A nanobody interface with hydrogenase maturation factor HypA

Target, HypA: MHEASIVTELLRIASDECSKNGYTKIDSIKVIVGRATGVMTDALLFAFNVLKEDTLAKEANLIIEEIPVRGVCKDCGKEFESNENYLIFECPSCGSFSVNIISGKELNITEMEVSQ

Starting nanobody: QVQLQESGGGLVQAGGSLRLSCTTSGFNVILVILSWFRQAPGEEREFVGAIITSDGSTYYADSVKGRFTISRDNAKNTFYLQMNSLKTEDTAVYYCAASALELDDLSDEDLYDFWGQGTQVTVSS

The predicted pose of the binder on its target:
């Protein structure tokens, strides 16, 4: 399950950042997740709640902000936006698979709340 | 904004060794696959090997297996390609690449969204 691999790295990054700033507990982590990544947010939350147990984040909440897919069709030139979790992108106007994804590939931590 | 930067390329005699480094910047970005590719003049870019960040598992193309080793230093946000027993056919521009997602085919360069600029390795006979 690739969401488990994402969470494992997420927890490593968050724990390293928390510790190097002199804190011992993570209270929340906010991530942005682009829909063009194909990441299933309910699977990500499930993996987080399982994997956080032996970490500084054992009592933390994971807050997920989803970023919609925005793209431009290379064939017809139209910009489109989608909130669907797609792995393959098709222009909704002309059916072309020749598209340039301009946003929706994000996967990163944006905020953390920490304490002693 | 993930940035990858290769270093350590150069000229080496056949049978020699060289270690390449790739430094990843973008401290908040979650990267789960770190890979090396190479491109010889006039050829398509080909997979060399990969490391999975969650468990340290490594994978290699058959042409380099047993000679090349990938490792990672989490404290420096750097991963390495140790190249031993180099052959003239290893001459290429070497690229590091990364993915935020697990890939079904580690060798498919089109599935990687983050790339370095490349470093030249030249193996003389």
């Amino acid at each position: 399950m690739h969401e488990a691999s994402i969470v494992t790295e997420l927890l490593r990054i968050a724990s390293d950042e928390c510790s190097k700033n002199g804190y011992t507990k993570i209270d929340s982590i906010k991530v942005i997740v682009g829909r063009a990544t194909g990441v299933m947010t309910d699977a990500l939350l499930f993996a987080f709640n399982v994997l956080k147990e032996d970490t500084l984040a054992k009592e933390a909440n994971l807050i997920i902000e989803e970023i919609p897919v925005r793209g431009v069709c290379k064939d017809c030139g139209k910009e489109f936006e989608s909130n669907e979790n797609y792995l393959i992108f098709e222009c909704p106007s002309c059916g072309s698979f020749s598209v340039n994804i301009i946003s929706g590939k994000e996967l990163n931590i944006t905020e953390m709340e920490v304490s002693q | 904004q993930v940035q990858l930067q290769e270093s350590g390329g150069g000229l080496v005699q056949a049978g020699g060794s060289l270690r390449l480094s790739c430094t990843t910047s973008g401290f908040n970005v979650i990267l789960v696959i770190l890979s090396w590719f190479r491109q010889a003049p006039g050829e398509e870019r080909e997979f060399v090997g990969a490391i999975i960040t969650s468990d340290g598992s490594t994978y290699y193309a058959d042409s380099v297996k047993g000679r090349f080793t990938i490792s990672r230093d989490n404290a420096k946000n750097t991963f390495y390609l140790q190249m031993n027993s180099l052959k003239t056919e290893d001459t290429a521009v070497y690229y590091c690449a990364a993915s935020a997602l697990e890939l079904d085919d580690l060798s498919d360069e089109d599935l990687y969204d983050f790339w370095g600029q490349g470093t030249q390795v030249t193996v003389s006979s």

The site combined a HypA helix bearing Ser5, Ile6, Glu9, Leu10 and Arg12 with a strand bearing Leu107 and Ile109. The nanobody's CDR1 loop touched both, CDR2 and the framework met the helix, and CDR3 reached target residues including His2, Lys105 and Leu107. Numbering is sequential along each chain and follows no antibody scheme.

All structures and outcomes were computed, and none was measured in a laboratory. Each mutant was compared with its parent, the best design up to that point.

1. According to the model, I30K likely diminished binding greatly. The binder's Ile30 had rested against target Ile6, Glu9, Leu10 and Leu107, with a backbone hydrogen bond to Leu107. The mutant could not be placed reliably, perhaps because this largely hydrophobic patch accommodated a charge poorly.

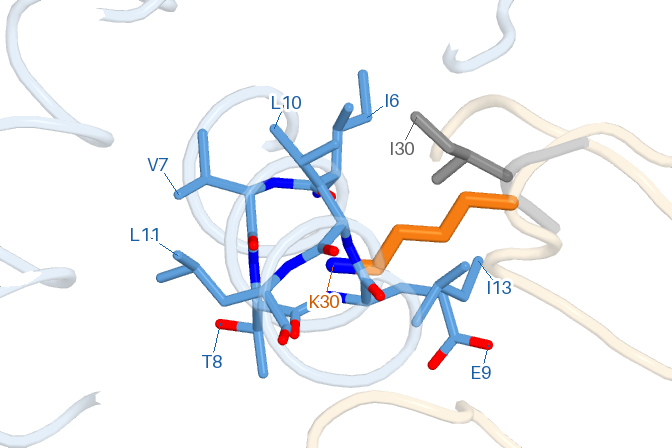
I30K is overlaid on the parent's pose, with the old side chain gray, the new one orange, and target residues including Ile6, Glu9 and Leu10 blue. Dashes in these pictures mark polar contacts in a single prediction; only those that persist from model to model count as bonds in the text.

2. The expectation from modelling was that V32Y weakened binding severely. The binder's Val32 had contacted Ile6 on the target helix, whereas the tyrosine mutant had no dependable binding arrangement. The ring was probably too large for the space.

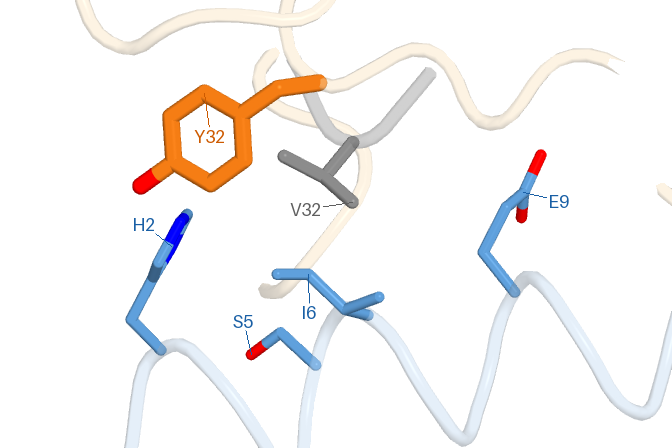
V32Y is shown with target His2, Ser5, Ile6 and Glu9.

3. N28P with E102D weakened predicted binding. The binder's Asn28 had formed a backbone hydrogen bond with target Ile109, and its Glu102 had hydrogen-bonded to target Ser5 and the His2 backbone. Proline lacks a backbone NH and aspartate is shorter than glutamate, so either could have been responsible. The mutant's own contacts were uncertain.

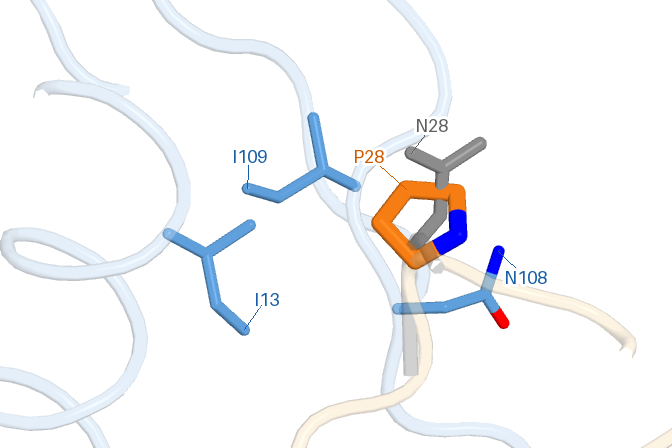
N28P is shown with target Ile13, Asn108 and Ile109.

4. Applied to this binder, A100P was predicted to be beneficial. Both alanine and proline at this CDR3 position lay against target Leu107, so the contacts alone did not explain the gain. Proline may have stiffened the loop in a suitable shape. This mutant became the parent.

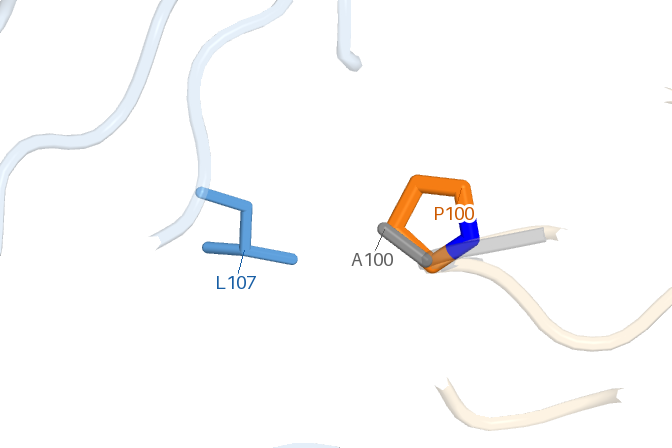
A100P is shown beside target Leu107.

5. By the model's account, V32F likely caused a large loss of binding. The parent's Val32 fitted against target Ser5 and Ile6, and no convincing complex emerged with phenylalanine. The similar result with tyrosine pointed to ring bulk, rather than the hydroxyl, as the difficulty.

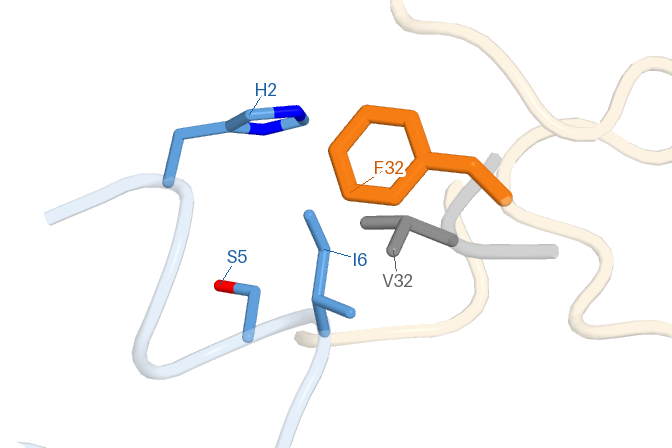
V32F is shown with target His2, Ser5 and Ile6.

6. The computed estimate was that I33T with L101V strengthened binding. Binder residue 33 made no consistent target contact in either form. In CDR3, Leu101 had only grazed target His2, Ile6, Thr37 and Val39, while the shorter valine settled against His2. That fit may have helped, but neither mutation was tested alone. Both were carried forward.

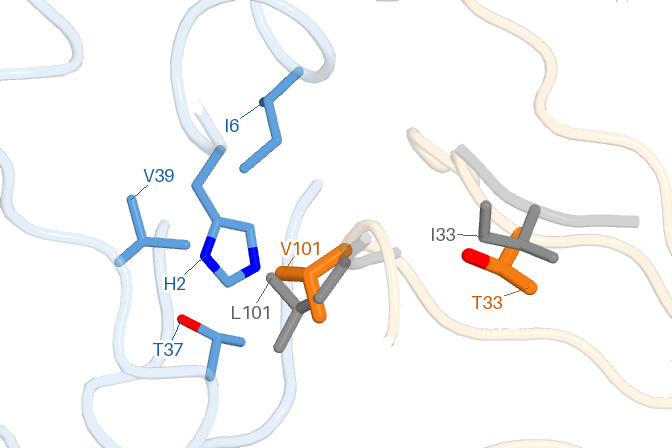
The L101V and I33T mutant is shown with target His2, Ile6, Thr37 and Val39.

7. P100Q sharply weakened modelled binding. Glutamine kept the contact with target Leu107, reached Glu106, and hydrogen-bonded to Asn108 and the Leu107 backbone. However, the nanobody shifted: its Val101 gained target Thr37, but its Val32 left Ser5 and Ile6, and its Ser54 left Thr8. New bonds to the strand apparently could not repay lost packing on the helix.

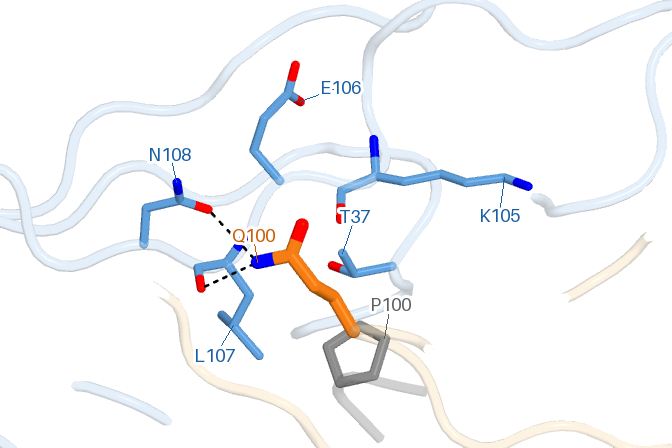
P100Q is shown with target Thr37 and Lys105 through Asn108.

8. In this binder, T53S was predicted to be roughly neutral. Thr53 in CDR2 had scarcely reached target Glu9, whereas serine hydrogen-bonded to it. Such a bond may gain little when it replaces bonds to water. The parent kept threonine.

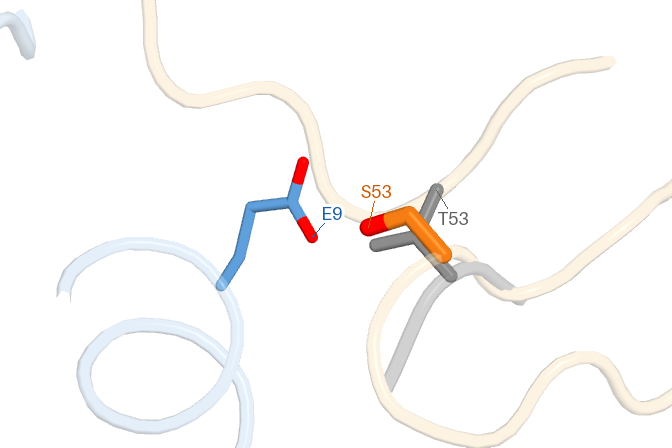
T53S is shown beside target Glu9.

9. The model indicated that L31R likely reduced binding greatly. Leu31 in CDR1 had only brushed target Glu9, yet the arginine mutant had no reliable placement, despite the opposite charge nearby. So slight a contact did not explain the loss, although leucine may have supported the loop's shape.

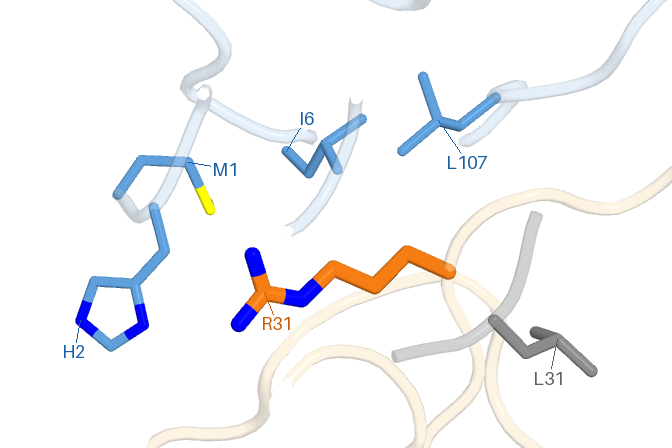
L31R is shown with target Met1, His2, Ile6 and Leu107.

10. The prediction was that V32I weakened binding. Isoleucine kept valine's contact with target Ile6 but exchanged Ser5 for Glu9, and the binder's Ser54 lost target Thr8. Even one extra carbon seemed to disturb the fit along the helix, though at less cost than an aromatic ring.

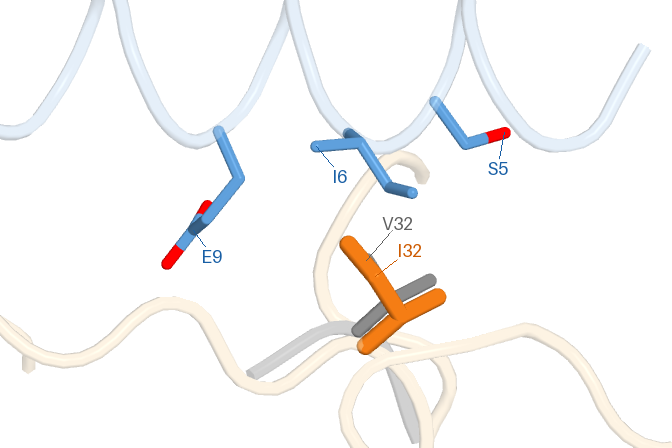
V32I is shown with target Ser5, Ile6 and Glu9.

11. N28I greatly weakened predicted binding. The binder's Asn28 had both packed against target Ile109 and paired with its backbone, whereas the mutant gave no trustworthy complex. Branching close to the backbone may have been awkward here, but the cause remained unclear.

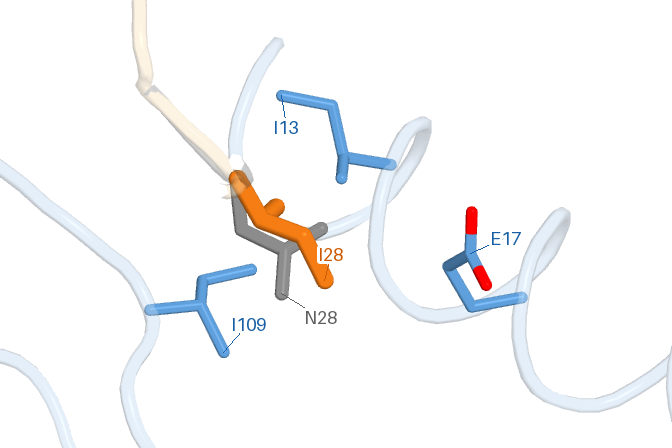
N28I is shown with target Ile13, Glu17 and Ile109.

12. Applied to this parent, V29Y was predicted to be highly detrimental. Val29 in CDR1 had lightly touched target Ile13, Leu107 and Asn108. Tyrosine packed against Asn108, and the binder's Val101 gained target Thr37, but its Val32 and Ser54 lost their packing on the helix. As with P100Q, closer contact with the strand appeared to come at the helix's expense.

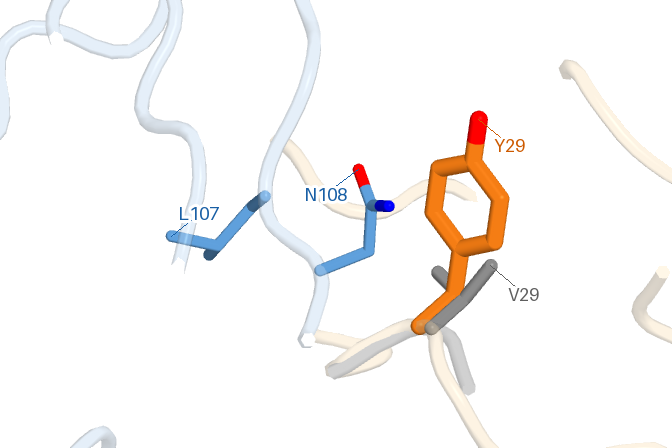
V29Y is shown with target Leu107 and Asn108.

13. Judging from the model, N28S with I30K likely diminished binding severely. The replaced binder residues had formed backbone hydrogen bonds with target Ile109 and Leu107, respectively, and the mutant's position was uncertain. Since I30K alone had caused a large predicted loss, the effect of serine could not be judged.

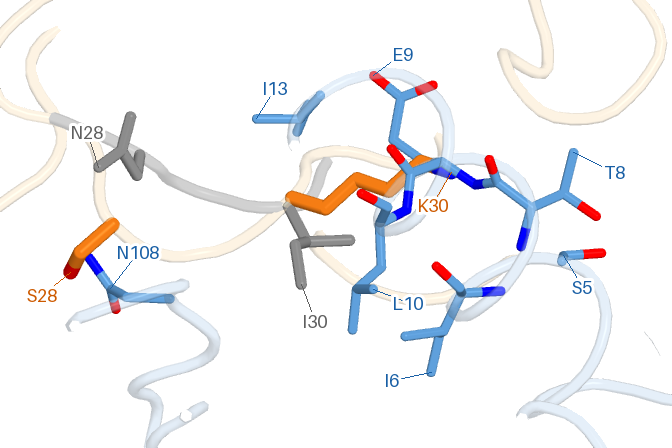
The I30K and N28S mutant is overlaid on the parent's pose, with target residues including Ile6, Glu9, Leu10 and Asn108.

14. P100L with D113S was expected to weaken binding greatly. The parent's Pro100 lay against target Leu107, while its Asp113 made only marginal contact with target Lys105. No dependable arrangement was found for the mutant. Loss of proline's rigidity was a plausible cause, but could not be separated from loss of the negative charge.

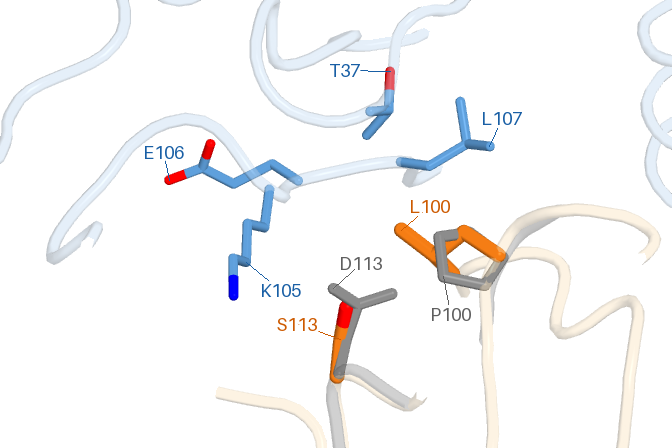
The P100L and D113S mutant is overlaid on the parent's pose, with target Thr37, Lys105, Glu106 and Leu107.

15. N28W strengthened modelled binding. Tryptophan preserved asparagine's packing and backbone hydrogen bond with target Ile109. It also spread across target Ile13, Glu17, Thr110, Glu111 and Met112, and hydrogen-bonded to Glu17. The broad indole, with its NH donor, probably bridged helix and strand in a way isoleucine could not. This mutant became the parent.

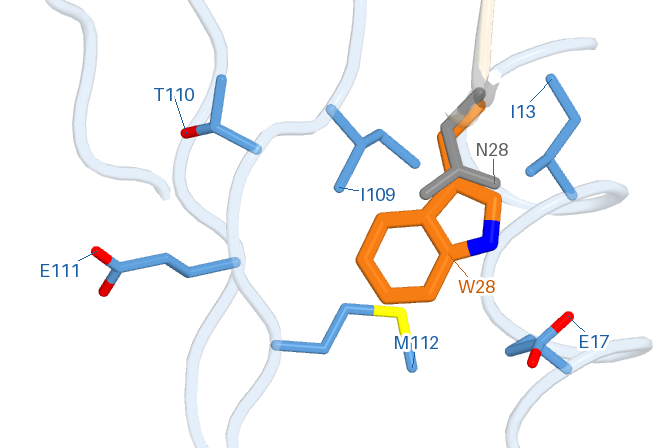
N28W is shown with target Ile13, Glu17 and Ile109 through Met112.

16. In this background, V32L was predicted to be strongly detrimental. Leucine retained target Ile6 but traded Ser5 for Leu107. The binder's Val29, Ile30 and Asn74 gained interactions with target Asn108, Ile6 and Arg12, respectively, while its Ser54 and Asp113 lost packing against target Thr8 and Lys105. A larger side chain again seemed to unsettle the fit, and valine was retained.

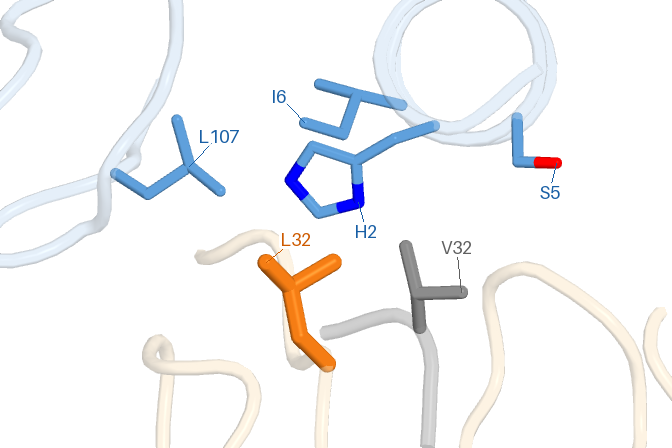
V32L is shown with target His2, Ser5, Ile6 and Leu107.

The best design was mutant 15, which carried N28W, I33T, A100P and L101V. It had a confidently modelled interface and was predicted to bind far better than the starting nanobody.

Final nanobody: QVQLQESGGGLVQAGGSLRLSCTTSGFWVILVTLSWFRQAPGEEREFVGAIITSDGSTYYADSVKGRFTISRDNAKNTFYLQMNSLKTEDTAVYYCAASPVELDDLSDEDLYDFWGQGTQVTVSS

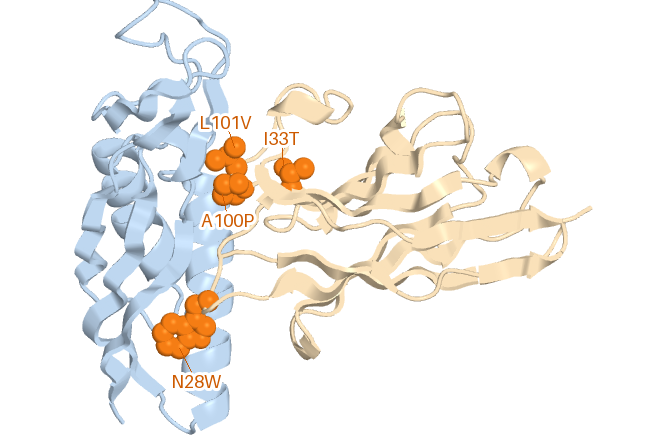
The final complex is shown with HypA pale blue, the nanobody pale orange, and the side chains that differ from the start as orange spheres.

Taken together, the predictions favored a binder that held HypA's helix and strand at once, chiefly through CDR1. They preferred tryptophan at binder position 28 to span the two, hydrophobic isoleucine at 30, and compact valine at 32, with backbone hydrogen bonds from residues 28 and 30 to target Ile109 and Leu107. In CDR3 they favored Pro100 against target Leu107, while Val101 was supported only in combination with Thr33 in CDR1.

Around this core, the binder's Arg72 and Asp113 formed salt bridges with target Glu9 and Lys105, its Glu102 hydrogen-bonded to target Ser5, and its Ser54 and Asn74 lay along the helix, although none of these was tested alone. The predictions argued against isoleucine at binder position 28, tyrosine at 29, positive charges at 30 or 31, side chains larger than valine at 32, and glutamine at 100. They also disfavored contacts gained on the strand at the cost of packing against the helix.